Scientist: A lysine near the end of the chain stands out at this site on large ribosomal subunit protein eL33, because several residues of our nanobody reach it.

The target sequence is: MEAVISNFRSGRHNQVTNQMILLIDGIDKKEKTKDLMGKKVTWKSPKGKELRGEIIRAHGNKGAVRARFETGMPGQSIGTKVIIK

The starting nanobody is: QVQLVESGGGMVQPGGSLRLSCAASGFTFDYYVDSWVRRAPGKGPEWVSYIFSRSGQILYADSVKGRFTISRDNAKNTLYLQMNSLKPEDTALYYCARTDMSGDGRAYWGQGTQVTVSS

The predicted pose of the binder on its target:
């Protein structure tokens, strides 16, 4: 399934660059996110490099989720697609 | 050649309203996400709203909830942002973006339109 990266997760005083907020078409309520926990996510850079992560929790009540990536994510990833397996 | 062209920016007093438009042309994919992004002076980009092409599902940033409304006119291939109750902190260069959800997942950007909220 596809998702779009909406933002870095904000910390108290900075962004947490390896954690990203994902929006998923058709997932519009928190309760619909329960079966997504632990699923793997992959982002592909314009040059074809793959960065991998995992959905770790719901974000808010409107169906957004938080994914933790293995590395810090580039700013250009915001607004782009990821694949959830 | 794909193109996004923003318009509708300008100067307005606090509490005022503006409606931004983003005309899209040349796109061949039919599954996408449209978004509005703003960049305030001296700050990085802030995504303010998203709309999915298939479902019409919408999300807003907390900073604009209740004041901004995103919409789309599919017949005109045009994205809108209605901005009400504008505040000085809404002053920014506003961009529209379209993300190809059916292909490589890249985002395409317009040139931006300036919004200035000042007395």
């Amino acid at each position: 399934m596809e998702a779009v990266i909406s933002n870095f997760r904000s910390g108290r005083h900075n962004q947490v660059t390896n954690q990203m907020i994902l929006l998923i078409d058709g997932i519009d309520k928190k309760e619909k996110t329960k079966d997504l926990m632990g699923k793997k996510v992959t982002w592909k850079s314009p040059k074809g490099k793959e960065l991998r992560g995992e959905i770790i929790r719901a974000h808010g009540n409107k169906g957004a989720v938080r994914a933790r990536f293995e590395t810090g994510m580039p700013g250009q990833s915001i607004g782009t697609k990821v694949i959830i397996k | 050649q794909v193109q996004l062209v923003e318009s509708g920016g300008g100067m307005v007093q606090p509490g005022g309203s503006l409606r931004l438009s983003c005309a899209a042309s040349g796109f061949t994919f039919d599954y996408y996400v449209d978004s509005w992004v703003r960049r305030a002076p001296g700050k990085g980009p802030e995504w303010v709203s998203y709309i999915f092409s298939r479902s019409g599902q919408i999300l807003y940033a907390d900073s604009v909830k209740g004041r901004f409304t995103i919409s789309r006119d599919n017949a005109k291939n045009t994205l809108y942002l209605q901005m009400n109750s504008l505040k000085p902190e809404d002053t920014a260069l506003y961009y529209c973006a379209r993300t190809d959800m059916s292909g490589d997942g890249r985002a395409y950007w317009g040139q931006g339109t300036q919004v200035t909220v000042s007395s």

How do they meet?

Colleague: That lysine is the target's K81, which hydrogen-bonds with the backbone of the binder's CDR3. CDR2 covers the target's L23 and the loop after it, while framework residue W47 rests against the target's I78 and G79. The structures and every shift in binding are computed predictions, with no measurement to confirm them.

Scientist: What does M101K do in CDR3?

Colleague: It is strongly disfavored by the calculation. M101 lies against the target's E2, A3 and K81, and its backbone bonds to K81. With lysine, the nanobody cannot be placed reliably, perhaps because this spot suits a flexible, nonpolar side chain.

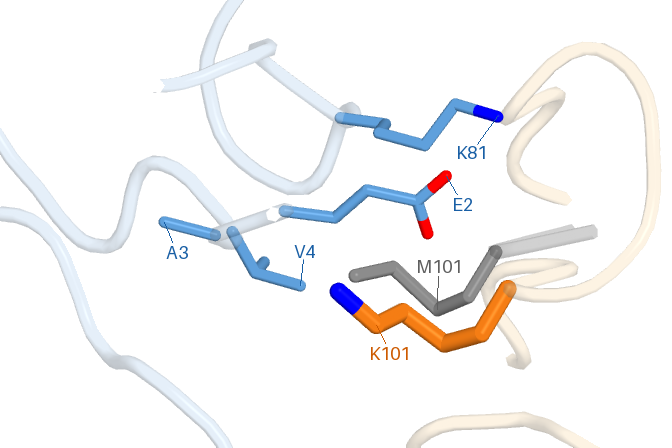
M101K beside target E2, A3, V4 and K81, with the old side chain gray, the new one orange and target residues blue. In every panel, a dashed line is a polar contact in that particular model; the text counts only contacts that most of the models share.

Scientist: And Q57R/T99I, in CDR2 and CDR3?

Colleague: That comes out far behind the start in the prediction. Q57 bonds to the target backbone at I24, G26 and I27 and touches D28, while T99 bonds to the backbone of target G79 and touches T80. The mutant has no dependable pose, so I cannot separate the mutations' effects.

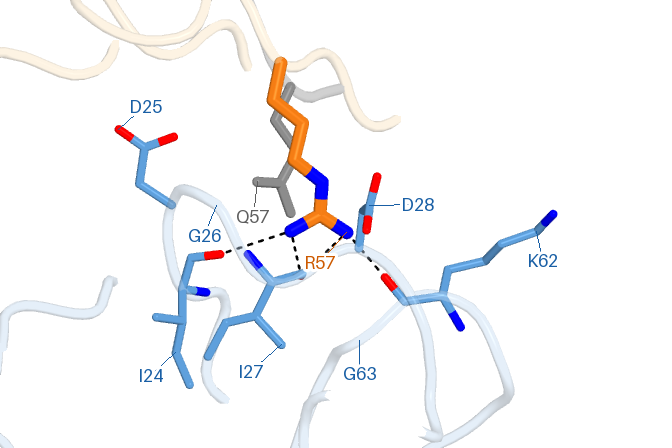
Q57R with target residues I24 to D28, K62 and G63.

Scientist: What about F52V/M101Q?

Colleague: The calculation disfavors it heavily. In CDR2, the F52 ring covers the target's L23, I24 and D25. Valine would offer less surface, and glutamine makes position 101 polar. Either could matter, but the new contacts are too uncertain to read.

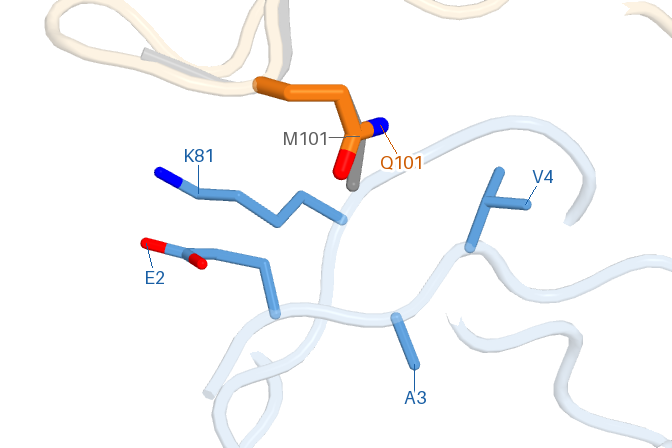
M101Q laid onto the earlier design's pose, near target E2, A3, V4 and K81.

Scientist: How does T99V/D104S fare in CDR3?

Colleague: It comes out about level, so the start is kept. Valine lacks the hydroxyl of T99, loses the bond to target G79 and only grazes G79 and K81. Position 104 skims K81 either way. The binder's Y50 gains a bond to the backbone of target I5, while M101 loses its bond to K81, so the changes may offset.

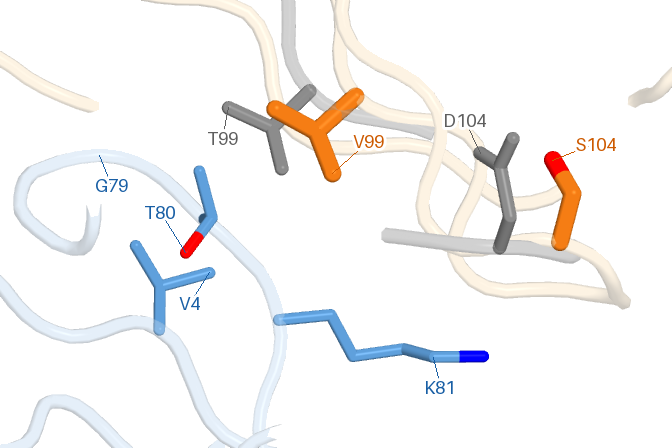
T99V/D104S with target V4, G79, T80 and K81.

Scientist: And G103D, in the same loop?

Colleague: The calculation has no real preference, and glycine stays. Both residues bond to target K81 through their backbone, which may be why the added side chain matters little.

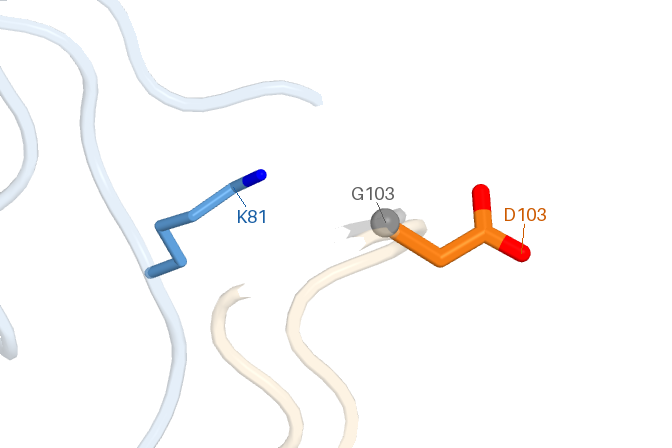
G103D next to target K81.

Scientist: What happens with A107S, further along CDR3?

Colleague: The prediction is essentially unchanged, so it is not adopted. Alanine brushes the target's G79 and T80, and serine brushes only G79. The binder's M101 loses its backbone bond to K81 at no evident cost.

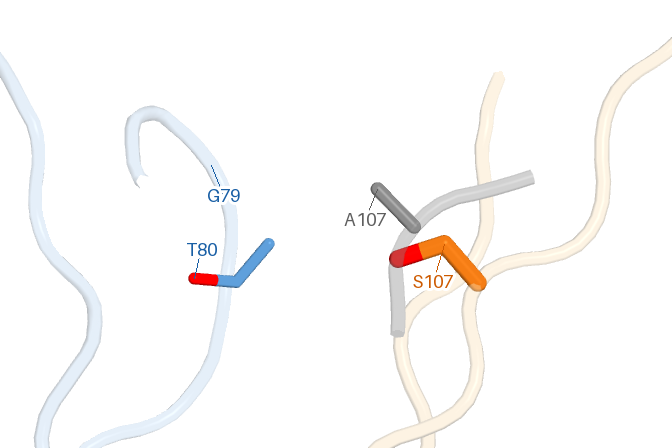
A107S beside target G79 and T80.

Scientist: How about Q57V/M101N?

Colleague: It falls far behind in the prediction, with no trustworthy placement. Valine cannot reproduce glutamine's side-chain bonds to the target loop, and asparagine is shorter and more polar than methionine. Both are plausible causes.

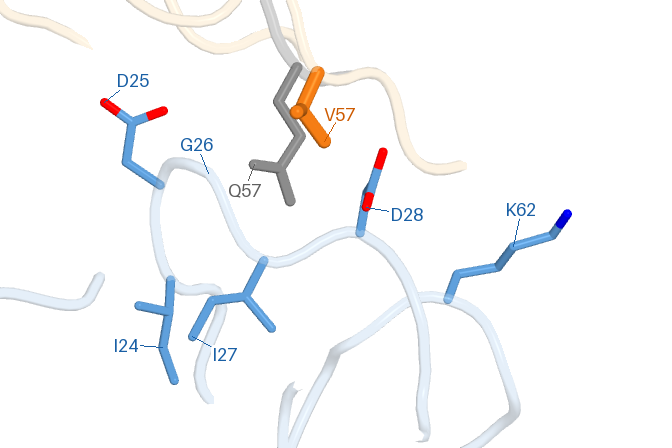
Q57V with target residues I24 to D28 and K62.

Scientist: What does Y50W do in CDR2?

Colleague: It is favored by the calculation and becomes the best design so far. Tyrosine contacts the target's V4, S6 and L23 and bonds to the S6 backbone. Tryptophan gives up that bond but keeps the packing and also reaches target G79. Its broader ring probably covers this patch better.

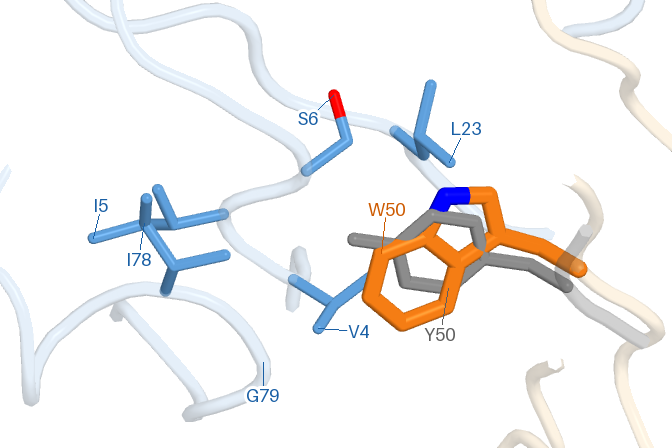
Y50W among target V4, I5, S6, L23, I78 and G79.

Scientist: From there, what about W50V/A107L?

Colleague: The two designs roughly tie in the prediction, so W50 and A107 stay. V50 retains only target L23, while L107 settles against target G79. The backbone of binder P45 gains a bond to target N7, but M101 loses contact with target V4, and G105 loses its backbone bond to K81. Gains may balance losses.

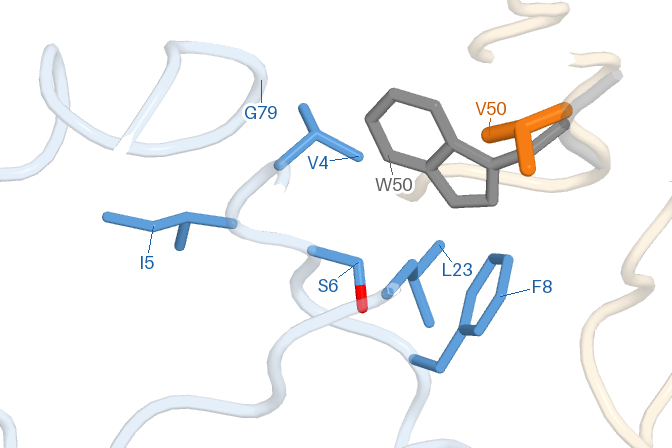
W50V among target V4, I5, S6, F8, L23 and G79.

Scientist: And G105N/A107I in CDR3?

Colleague: This pair comes out ahead in the prediction and joins W50 in the best design so far. G105 offers just a backbone bond to target K81, whereas N105 bonds to the target backbone at K44 and K81 and leans on K81. I107 fits against target G79 and T80, which alanine hardly reaches. M101 loses contact with target V4. Either mutation, or both, could supply the gain.

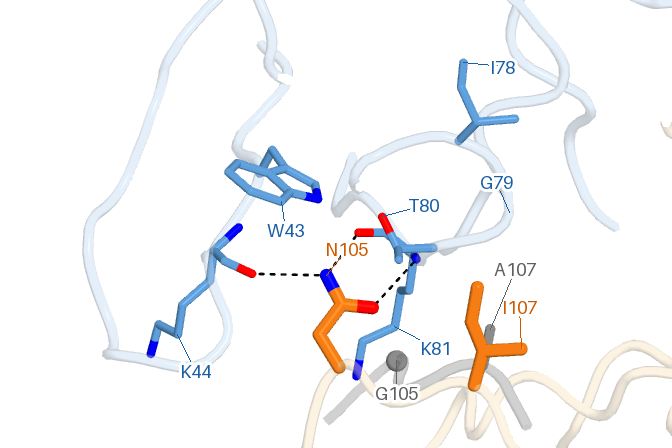
G105N/A107I with target W43, K44 and I78 to K81.

Scientist: What does M101H do on that background?

Colleague: It is disfavored by a wide margin in the calculation, and no reliable pose emerges. A rigid, polar ring may be unable to follow the target's E2, A3 and K81 as methionine does.

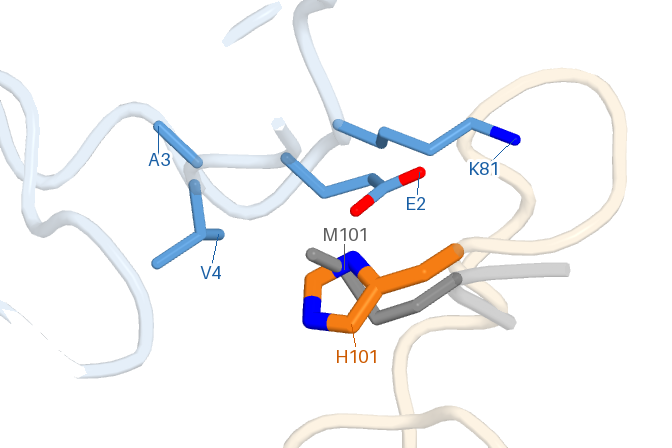
M101H laid onto the earlier design's pose, beside target E2, A3, V4 and K81.

Scientist: And M101V/N105D?

Colleague: The prediction puts it far behind, without a dependable complex. Valine is nonpolar but lacks methionine's reach. Aspartate lacks the amide that lets N105 donate hydrogen bonds to the target backbone. I cannot tell how much each contributes.

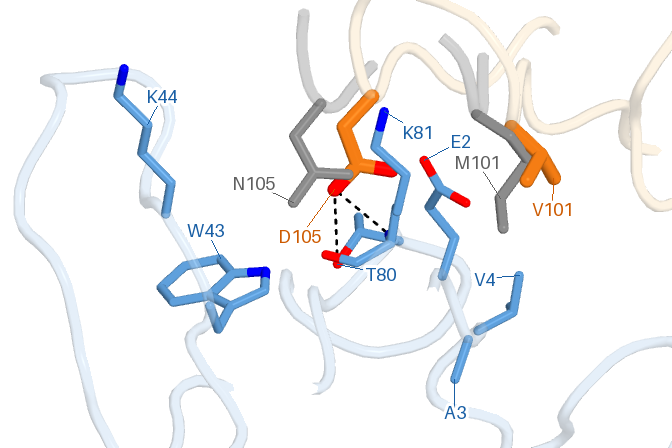
M101V/N105D with target E2, A3, V4, W43, K44, T80 and K81.

Scientist: How does S55T/I58R do in CDR2?

Colleague: The calculation favors it, and both mutations pass into the best design so far. T55 keeps serine's hydrogen bond to target D25 and adds packing there, plausibly through its extra methyl group. Neither isoleucine nor arginine at 58 contacts the target consistently, although an indirect contribution remains possible.

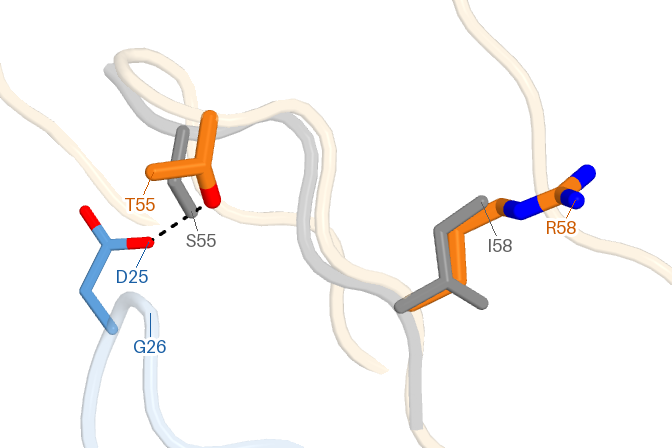
S55T/I58R with target D25 and G26.

Scientist: What about T99I/N105G?

Colleague: It comes out far behind in the prediction. I99 loses threonine's bond to target G79 and its packing against T80, merely grazing V4 and G79. G105 gives up asparagine's bonds to target K44 and K81 and its packing against T80 and K81. The binder's Y31 and I107 also lose their packing on target E2 and G79, respectively. Removing both polar side chains may loosen CDR3.

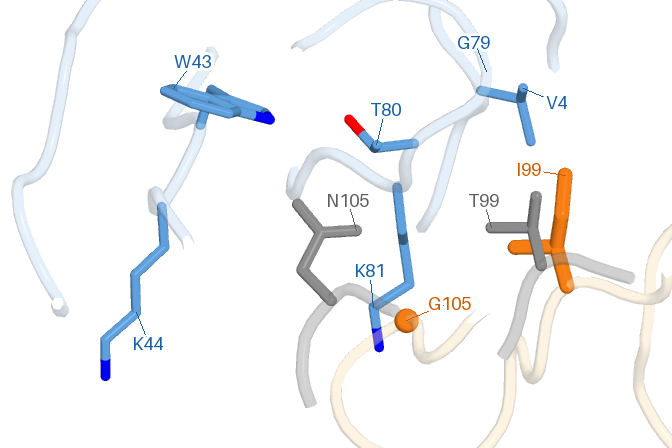
T99I/N105G with target V4, W43, K44, G79, T80 and K81.

Scientist: And N105P?

Colleague: That is disfavored by the calculation. Asparagine's bonds and packing give way to a faint contact with target K44. Proline cannot donate a hydrogen bond and restricts the backbone, either of which could explain the result.

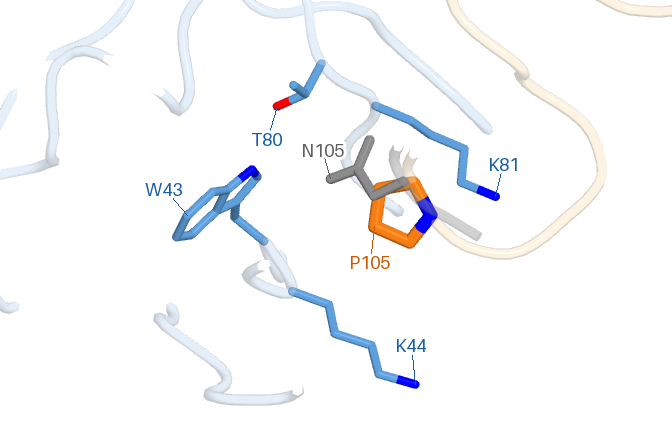
N105P near target W43, K44, T80 and K81.

Scientist: What does D104S do alone?

Colleague: It is neutral in the prediction, so aspartate stays. Neither residue keeps a lasting contact with the target, suggesting that this charge contributes little.

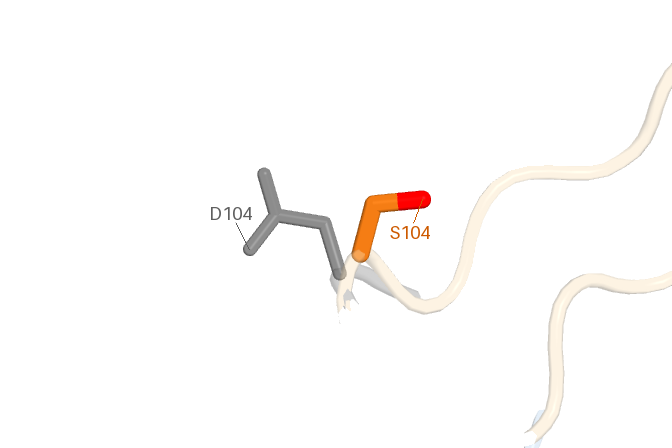
D104S, with no target residue close enough to be drawn.

Scientist: Which design is best overall?

Colleague: The one carrying Y50W/S55T/I58R/G105N/A107I. It comes out far ahead of the start in the prediction, and its interface is modelled with confidence.

Its sequence is: QVQLVESGGGMVQPGGSLRLSCAASGFTFDYYVDSWVRRAPGKGPEWVSWIFSRTGQRLYADSVKGRFTISRDNAKNTLYLQMNSLKPEDTALYYCARTDMSGDNRIYWGQGTQVTVSS

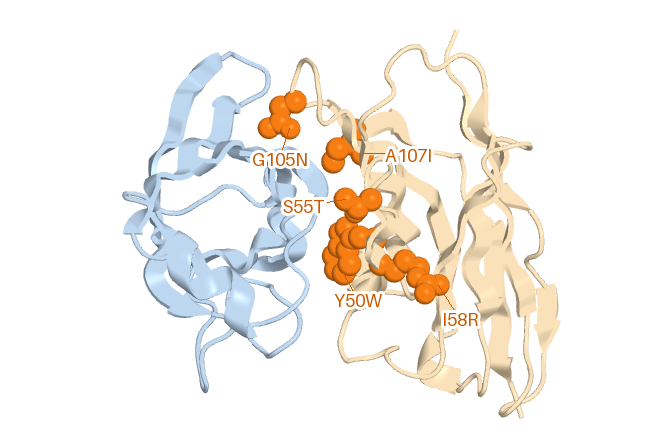
The whole final complex, with the target pale blue, the binder pale orange and side chains that differ from the start as orange spheres.

Scientist: So what does this target want from a binder?

Colleague: The predictions favor broad nonpolar packing alongside hydrogen bonds to the target's backbone. The binder's aromatic W50 and F52 join L59 over target L23, while W47 and the branched I107 cover the stretch around target G79. Y31 and T55 offer hydroxyls to target D25. Neutral polar side chains at Q57, T99 and N105 bond to the target backbone, though valine at 99 is tolerated alongside D104S. Much of this rests on paired mutations, and the roles of Y31, W47 and L59 rest on modelled contacts alone.

The predictions also favor keeping the long, flexible M101: every design replacing it falls far behind, with lysine and histidine each doing so alone. They argue against proline at 105 and, less certainly, against isoleucine at 99 or replacing F52 or Q57. An extra negative charge at 103 brings no predicted benefit, even near target K81, which seems best approached through backbone hydrogen bonds and close packing.